# Design review: an antibody Fv against HicA

The target is the HicA toxin of a Bacteroidota toxin-antitoxin system.

Target sequence: MSTRHLRNISISQFESFLELALCQFKKNEKGHCQYTRADLNRPIVFQNHIDPIPEFIVKNLLRLFPYSKDDYFDILEGTKIVNRKSLKVFELINKKVSD

Starting Fv, with each chain numbered sequentially: VH: QVQLQQSDAELVKPGASVKISCKASGYEFPPRIRHWVKQKPEQGLEWIGYIVRLNGYPKYNEKFKGKATLTADKSSSTAYMQLNSLTSEDSAVYFCKMGSRFYWGQGTTLTVSS VL: DIVMTQSQKFMSTSLGNRVSVTCKASQNIGNFLAWFQQKPGQSPKTLIYSASYRFSGVPDRFTGSGSGTDFTLTINNVQSEDLAEYFCQQVTSQLPTFGGGTKLEIK

Computed backbone of the complex, before any changes:
């Protein structure tokens, strides 16, 4: 069982995940941030003034990705690495202990 | 207002080590990733690596492995870069930056001189 | 490694002119490219991200274009405050790399 919860996820934390997942910032328009990644069905969109992000919104945003909740935290914590194999192909790799 | 504040300029002798700090402020939960960049006038900008602050996991440009050591303070918004066995080739301006919001620190000038 | 090439190291122009700074990637990077402006004695500032989107507060006279391997930063109606060095950077997951820079001189 995972003890890591999607409650109290800050915008900064979520944007760190988006960077590590190789998403691109697209625009900030009328109180909304938008990111894209070429393999996703639609853009990642959330309000930039509501911090922390509501839990149900985080869950809905994560459904856009082929990642579990545990993958989200593993990517954010550096134990899994997103690697871009091609323009639209993204691989999730387990990180070995460095050195 | 987000700010990245770096430690002051350093003048050091060859063979020494130096530790440059980068503190983030102006937000409640600071970003977890800090990048480091080297700038020399004739060589332009080079990416050194990044540190994931939560677990201290670094990633390095192979060119800088052994030269740079990236660390972070888990209880603060501060990342560090240590440069070892300094030579004149290490004289440069060093920047930290955040990738997700495209903010840069003010830079730290390192001069290695005998 | 992805090599980013800015073939012109120096460019000179006059106020009101249009200039184009070019950047070429050694392999297809899609639109994973940013442009930075660095004025003398200052840290870099972001102008363009995702090849063509202006960062907040950047004047409309700065535009980015291109995808894949060939990218252009166009500065229309050049102003005196545009005296700076301009860098491209690829921002893929592997090893972020920068172009060598293009110094813009204004007569």
């Amino acid at each position: 069982m995972s003890t890591r919860h999607l409650r109290n996820i800050s915008i900064s934390q979520f944007e760190s995940f988006l960077e590590l997942a190789l998403c691109q910032f697209k625009k900030n328009e009328k109180g909304h941030c938008q990111y894209t990644r070429a393999d996703l069905n639609r853009p990642i969109v959330f309000q930039n003034h509501i911090d922390p992000i509501p839990e149900f919104i985080v869950k809905n945003l994560l459904r856009l990705f082929p990642y579990s909740k545990d993958d989200y935290f593993d990517i954010l914590e550096g134990t899994k690495i997103v690697n871009r194999k091609s323009l639209k192909v993204f691989e999730l790799i387990n990180k070995k202990v460095s050195d | 207002q987000v700010q990245l504040q770096q430690s002051d300029a350093e003048l050091v002798k060859p063979g020494a080590s130096v530790k440059i700090s980068c503190k983030a402020s102006g937000y409640e939960f600071p970003p977890r990733i800090r990048h480091w960049v080297k700038q020399k006038p004739e060589q332009g900008l080079e990416w050194i690596g990044y540190i994931v602050r939560l677990n201290g996991y670094p990633k390095y440009n192979e060119k800088f492995k052994g030269k740079a050591t990236l660390t972070a303070d888990k209880s603060s918004s501060t990342a560090y870069m240590q440069l070892n066995s300094l030579t004149s080739e290490d004289s440069a301006v060093y920047f930290c930056k955040m990738g997700s919001r495209f903010y840069w620190g003010q830079g730290t000038t390192l001069t290695v001189s005998s | 490694d992805i090599v980013m090439t800015q073939s012109q190291k120096f460019m000179s122009t006059s106020l009101g002119n249009r200039v184009s700074v070019t950047c070429k990637a050694s392999q297809n990077i899609g639109n994973f490219l940013a442009w930075f402006q660095q004025k003398p004695g200052q840290s870099p500032k972001t102008l363009i991200y995702s090849a063509s989107y202006r960062f907040s507060g950047v004047p409309d006279r700065f535009t980015g274009s291109g995808s894949g391997t060939d990218f252009t930063l166009t500065i229309n109606n050049v102003q005196s405050e545009d005296l700076a060095e301009y860098f491209c950077q690829q921002v893929t997951s592997q090893l972020p790399t920068f172009g060598g820079g293009t110094k813009l001189e204004i007569k």

None of these antibodies has been made or assayed; all structures and binding outcomes are predictions.

## The CDR3 loops and their neighbours

My guess from the prediction is that the first design, heavy Gly99Ala/light Thr92Lys, greatly weakens binding. In the starting Fv, heavy Gly99 in CDR-H3 grazes target Glu19, and light Thr92 in CDR-L3 grazes target Arg84. The variant cannot be placed reliably on the target, so there are no new contacts to examine. A methyl group could crowd the heavy loop, or the lysine could repel the arginine, but the pair does not separate these possibilities. The starting Fv remains the parent, the best design so far and the base for further substitutions.

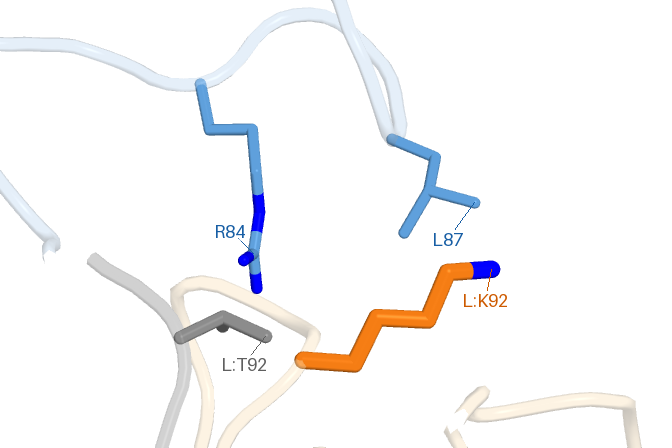
Light Thr92Lys near target Arg84 and Leu87, with the old side chain gray, the new one orange and target residues blue. Throughout, dashed lines are the polar contacts of just the one model drawn; the description keeps to bonds found in a majority of the models.

Put simply, heavy Phe102Asp is predicted to leave the binder sticking about as tightly as before. Neither the ring nor the carboxylate holds a steady target contact from this CDR-H3 position, which may be why so drastic a change is tolerated. Light Gln94 gains a hydrogen bond to the backbone of target Leu20, without evident benefit. The parent stays.

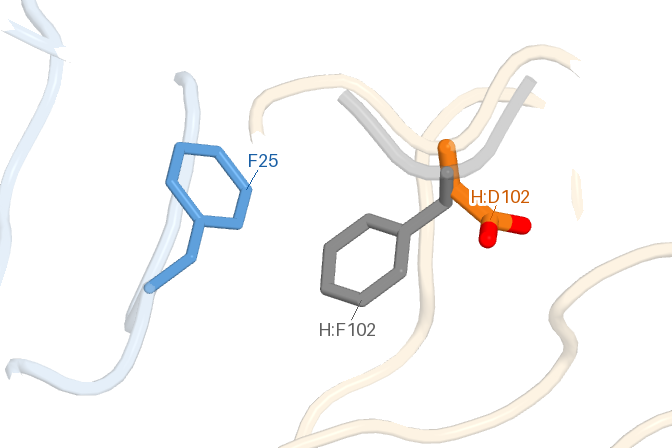
Heavy Phe102Asp, shown with target Phe25.

Were the binder to take on heavy Tyr57Leu/light Gly30Asp, the expected result would be little change in binding. Heavy Tyr57 in CDR-H2 packs against and hydrogen-bonds to target Lys95, whereas leucine only brushes target Glu77 and Gly78. In CDR-L1, light Asp30 rests against target Leu87, which glycine scarcely reaches. Heavy Asn55 gains a hydrogen bond to the backbone of target Leu76, while the light Asn31 backbone loses one to target Gln24. Gains and losses may cancel, and neither substitution is kept.

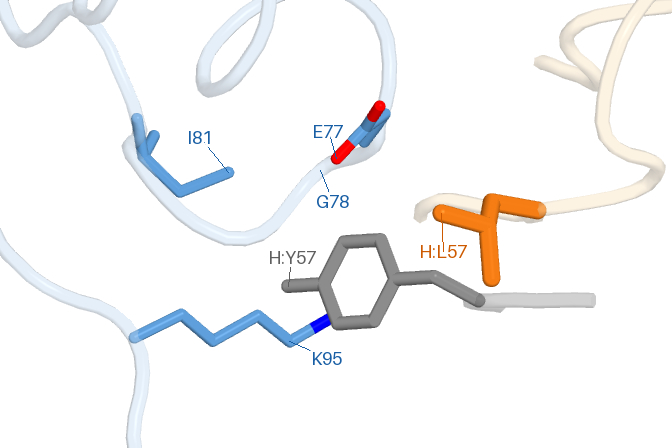
Heavy Tyr57Leu, shown with target Glu77, Gly78, Ile81 and Lys95.

Upon light Gly30Arg/Ser93Phe, the modelled complex forms far less readily. In the parent, light Gly30 lies at the edge of target Arg84 and Leu87, and light Ser93 in CDR-L3 sits against target Leu22. The variant has no dependable binding arrangement. Repulsion between arginines and a phenyl ring too large for the serine's space are both plausible causes. The pair is dropped.

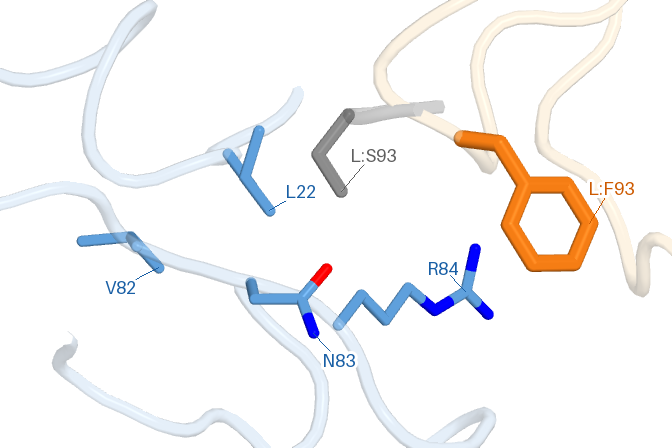
Light Ser93Phe laid onto the parent's pose, with target Leu22, Val82, Asn83 and Arg84.

## CDR-H1 and the target helix

In this binder, heavy Pro30Thr/Pro31Ser boosts predicted binding. Both prolines only skim the target helix, around Ser12 and Ser16. Heavy Thr30 makes no lasting contact, but heavy Ser31 settles against target Ser12 and Gln13 and forms a backbone hydrogen bond to target Ser16.

Proline restricts the backbone and lacks an amide hydrogen, so replacing two of them probably lets the loop fit the helix more closely. Contacts also appear elsewhere: heavy Arg32 meets target Ser12, heavy Arg101 hydrogen-bonds to target Tyr35, and light Gln94 meets target Ile81. Neither substitution is isolated, and both pass into the new parent.

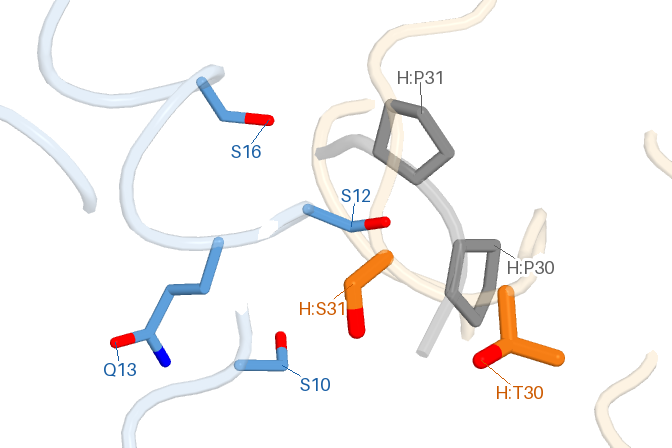
Heavy Pro30Thr/Pro31Ser, shown with target Ser10, Ser12, Gln13 and Ser16.

## Around the target strand from Gln24 to Lys26

My guess is that heavy Arg53Ser/light Tyr49Phe leaves binding about unchanged, as computed. Heavy position 53 in CDR-H2 has no steady partner with either side chain. In the light framework, Phe49 keeps the ring contact with target Phe25 but gives up tyrosine's hydrogen bond to the backbone of target Lys26, so that bond appears dispensable here. Heavy Tyr57 gains contact with target Thr79, and light Asn31 loses its backbone bond to target Gln24. The parent is retained.

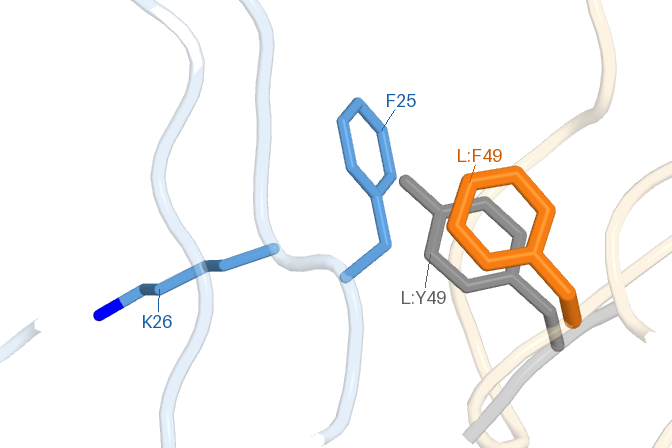
Light Tyr49Phe, shown with target Phe25 and Lys26.

Put simply, heavy Arg101Glu/light Phe32Tyr makes the modelled binder stick more tightly. Light Phe32 in CDR-L1 lies against target Leu22 and Gln24. Tyrosine keeps both contacts, adds target Arg84 and Phe90, and hydrogen-bonds to the Leu22 backbone. A ring with a polar tip seems well suited to this patch, where a backbone group is available among nonpolar side chains.

In CDR-H3, heavy Arg101 forms a salt bridge with target Glu15, touches Phe25 and hydrogen-bonds to Tyr35; glutamate does none of this. Elsewhere, heavy Phe102 now reaches target Phe25 and light Ser50 bonds to target Gln24, while heavy Ser31 leaves target Ser12. The contacts suggest a role for the tyrosine, but the gain belongs to the pair, and both are carried forward.

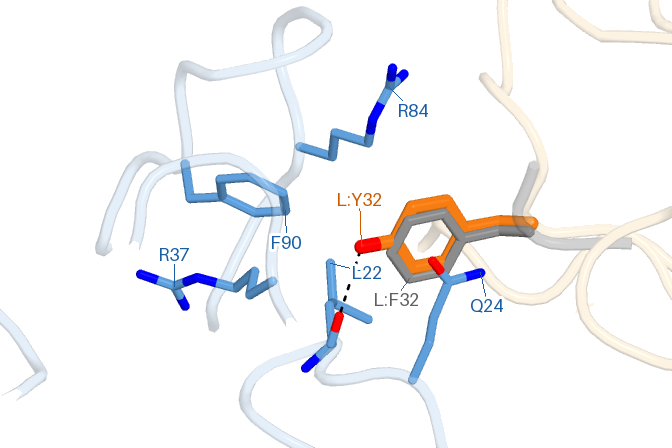
Light Phe32Tyr, shown with target Leu22, Gln24, Arg37, Arg84 and Phe90.

Were the binder to take on light Tyr32Leu/Tyr49Phe, the result would be a large predicted loss of binding. Of the tyrosine's partners, light Leu32 retains only target Gln24. Light residue 49 trades target Phe25 for Lys26, and the Fv shifts on the target. Since light Tyr49Phe is tolerated in an earlier pairing, removing the ring and hydroxyl at light 32 is the likelier cause. The parent keeps both tyrosines.

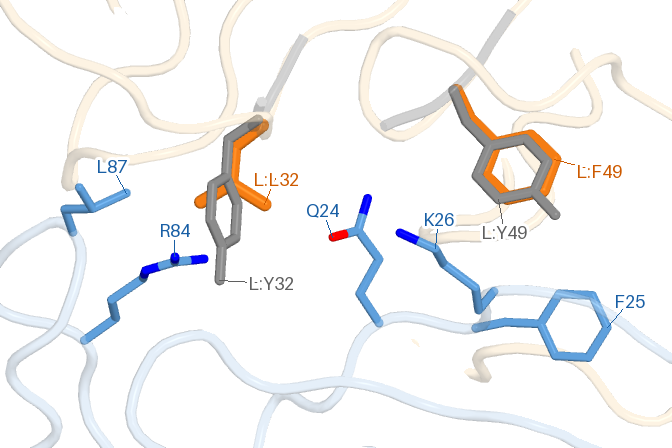
Light Tyr32Leu/Tyr49Phe, with the parent laid onto the new pose, near target Gln24, Phe25, Lys26, Arg84 and Leu87.

## The helix from Ser12 to Leu20 and its surroundings

Upon heavy Arg32Ser, the complex is predicted to form more readily. The CDR-H1 arginine lies against target Glu15, forms a salt bridge with it and hydrogen-bonds to target Tyr35. Serine instead bonds through its backbone to target Ser12 and Ser16, and through its hydroxyl to Ser16. Heavy Tyr27 gains packing and a hydrogen bond at target Ser12, and the heavy Thr30 backbone bonds to target Glu15.

This lone substitution earns the credit and defines the new parent. The small side chain probably lets the loop lie close along the helix, an arrangement worth more than the salt bridge.

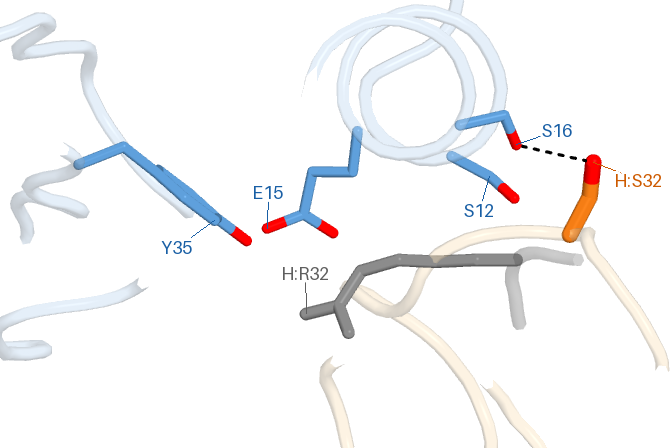
Heavy Arg32Ser, shown with target Ser12, Glu15, Ser16 and Tyr35.

In this binder, heavy Gly99Ile/light Gly30Thr reduces computed binding. Heavy Ile99 still only grazes target Glu19, while light Thr30 turns a marginal contact into packing against target Arg84 and Leu87. Heavy Tyr27 and Leu54 both lose hold of target Ser12. A branched residue in place of glycine may disturb the heavy loops, although the light substitution could also contribute. Neither is kept.

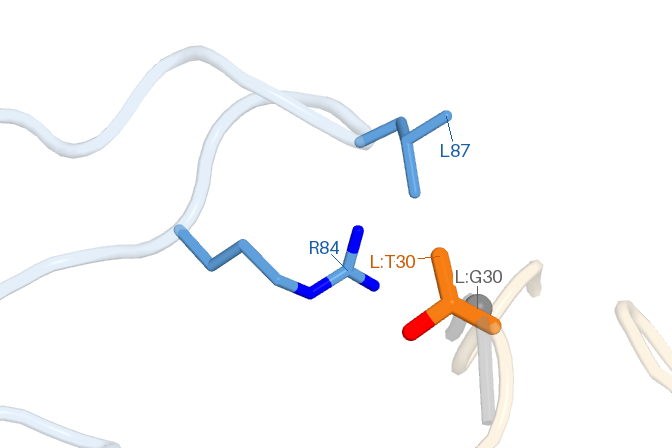
Light Gly30Thr, shown with target Arg84 and Leu87.

My guess from the models is that heavy Phe29Ser/light Gln94Glu leaves binding much the same. Heavy Phe29 nestles against target Ile11, Asn48 and His49, whereas serine makes only glancing contacts. In CDR-L3, light residue 94 exchanges packing against target Ile81 for a salt bridge with target Lys95. Heavy Tyr27 loses target Ser12, and heavy Lys59 loses target Ile81. The new charge pair may offset these losses, or the lost contacts may matter little. The parent stands.

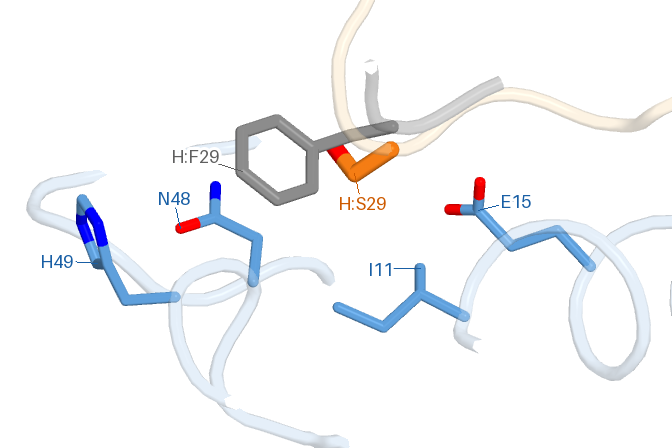
Heavy Phe29Ser, shown with target Ile11, Glu15 and Asn48.

Put simply, heavy Tyr50Asp/Gly99Leu is expected to make the binder stick less tightly. Heavy Tyr50 in CDR-H2 covers target Leu20, and the short, charged aspartate loses that nonpolar contact. Heavy Leu99 does press against target Glu19. However, heavy Tyr27 loses its hydrogen bond to target Ser12, heavy Lys59 leaves target Ile81, and light Thr92 leaves target Arg84.

The pair is discarded. Alanine, isoleucine and leucine at heavy 99 all accompany weaker predicted binding, which suggests a need for glycine's size or flexibility, though each comes with a second substitution.

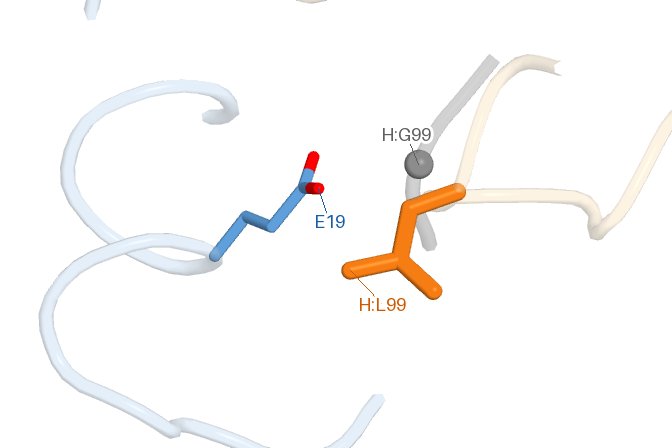
Heavy Gly99Leu, shown with target Glu19.

Were the binder to take on heavy Tyr27Phe/Glu101Arg, the predicted result would be a loss of binding. Without its hydroxyl, heavy residue 27 neither bonds to nor rests against target Ser12. Heavy Arg101 recovers its salt bridge with target Glu15 and its contact with Phe25, and light Tyr49 gains packing at target Lys26. Meanwhile, the heavy Thr30 backbone loses target Glu15, heavy Lys59 loses target Ile81, and light Thr92 loses target Arg84.

The arginine may compete with CDR-H1 for the same glutamate. The missing hydroxyl could matter too, although the heavy Tyr27 contacts also vanish in an earlier design at no net cost. The parent is unchanged.

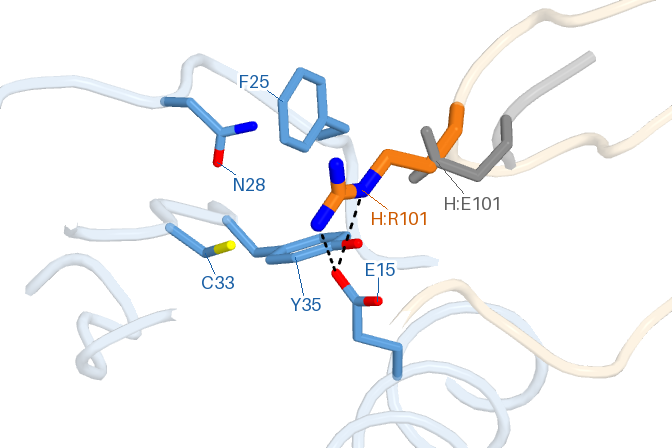
Heavy Glu101Arg, shown with target Glu15, Phe25, Asn28, Cys33 and Tyr35.

Upon heavy Ser32Arg/Ile33Pro, the computed complex forms less readily. Arginine replaces serine's hydrogen bonds to target Ser12 and Ser16 with packing along the helix and salt bridges to target Glu15 and Glu19. Proline touches target Ser16, Glu19 and Leu20, as isoleucine does. The Fv moves: heavy Ser31 shifts from target Glu15 to Gln13 and Ser16, and heavy Tyr27 and Thr30 lose hydrogen bonds to target Ser12 and Glu15, respectively.

This fits the earlier preference for serine at heavy 32, though proline's rigid backbone may add to the loss. Neither substitution is adopted.

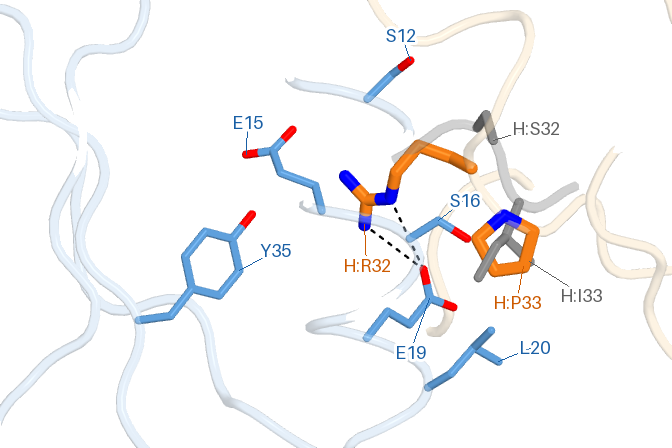
Heavy Ser32Arg/Ile33Pro, shown with target Ser12, Glu15, Ser16, Glu19, Leu20 and Tyr35.

## Aromatic contacts at target Glu77, Lys26 and His49

In this binder, heavy Tyr57Ser/light Tyr53Asp does not appreciably alter predicted binding. Heavy Ser57 still touches target Glu77, so a ring seems unnecessary there. In CDR-L2, light Asp53 replaces tyrosine's packing and hydrogen bond at target Lys26 with a salt bridge, plausibly an even exchange. Heavy Tyr27 and Lys59 again lose target Ser12 and Ile81, respectively. The parent stays.

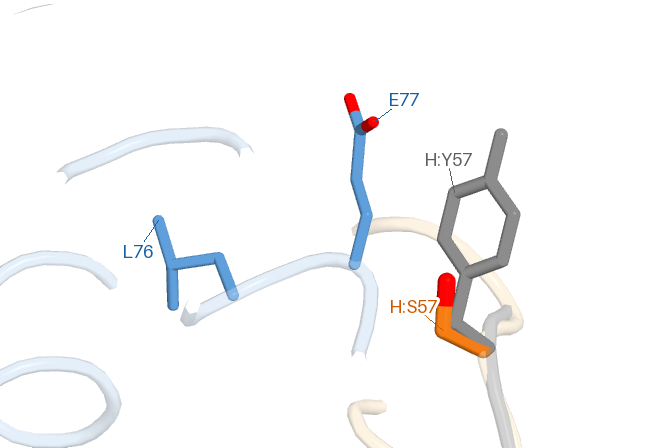
Heavy Tyr57Ser, shown with target Leu76 and Glu77.

My guess is that heavy Phe29Tyr/Tyr57Phe leaves binding about unchanged, as modelled. Heavy residue 29 still lies against target Ile11, Asn48 and His49, and heavy residue 57 against target Glu77. Neither contact appears to depend on a hydroxyl, and the substitutions are not carried forward.

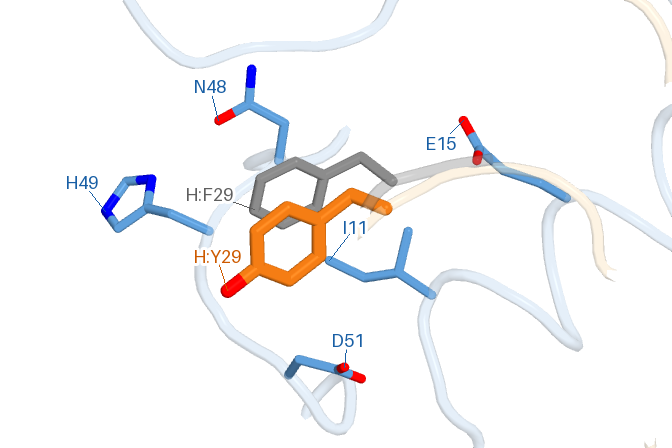
Heavy Phe29Tyr, shown with target Ile11, Glu15, Asn48, His49 and Asp51.

## The whole interface

The best design carries heavy Pro30Thr/Pro31Ser/Arg32Ser/Arg101Glu and light Phe32Tyr. It is predicted to bind far better than the starting Fv, and its interface is modelled with confidence.

Final sequence: VH: QVQLQQSDAELVKPGASVKISCKASGYEFTSSIRHWVKQKPEQGLEWIGYIVRLNGYPKYNEKFKGKATLTADKSSSTAYMQLNSLTSEDSAVYFCKMGSEFYWGQGTTLTVSS VL: DIVMTQSQKFMSTSLGNRVSVTCKASQNIGNYLAWFQQKPGQSPKTLIYSASYRFSGVPDRFTGSGSGTDFTLTINNVQSEDLAEYFCQQVTSQLPTFGGGTKLEIK

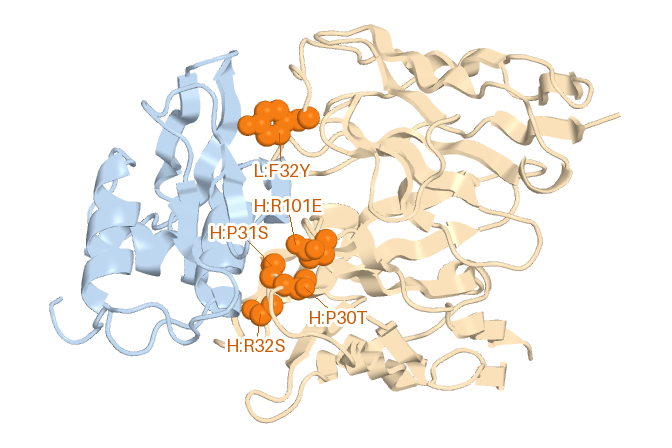
The final complex, with the target pale blue, the binder pale orange and the side chains that differ from the start as orange spheres.

The predictions favor small polar residues at heavy 30 to 32, where the loop backbone can hydrogen-bond to target Ser12, Glu15 and Ser16. Serine at heavy 32 has the most direct support. Further along the helix, heavy Ile33 and Tyr50 cover target Leu20, while heavy His35 and the heavy Ser100 backbone bond to target Glu19. On the light chain, they favor tyrosine at 32, with its ring among target Leu22, Gln24, Arg84 and Phe90 and its hydroxyl bonded to the Leu22 backbone. Light Asn31 and Ser50 add hydrogen bonds to target Gln24.

Heavy 29, 53, 57 and 102 and light 49, 53 and 94 each accept substitutions in at least one design with little predicted effect. The designs predicted to suffer suggest avoiding prolines at heavy 30, 31 and 33, leucine at light 32, aspartate at heavy 50, replacement of heavy Gly99 and, more tentatively, large or basic residues at light 30, 92 and 93. All of those cautions rest on paired substitutions. Although target Glu15 and Glu19 invite salt bridges, the predictions favor a close backbone fit to this helix over arginine at heavy 32, and probably at heavy 101 as well.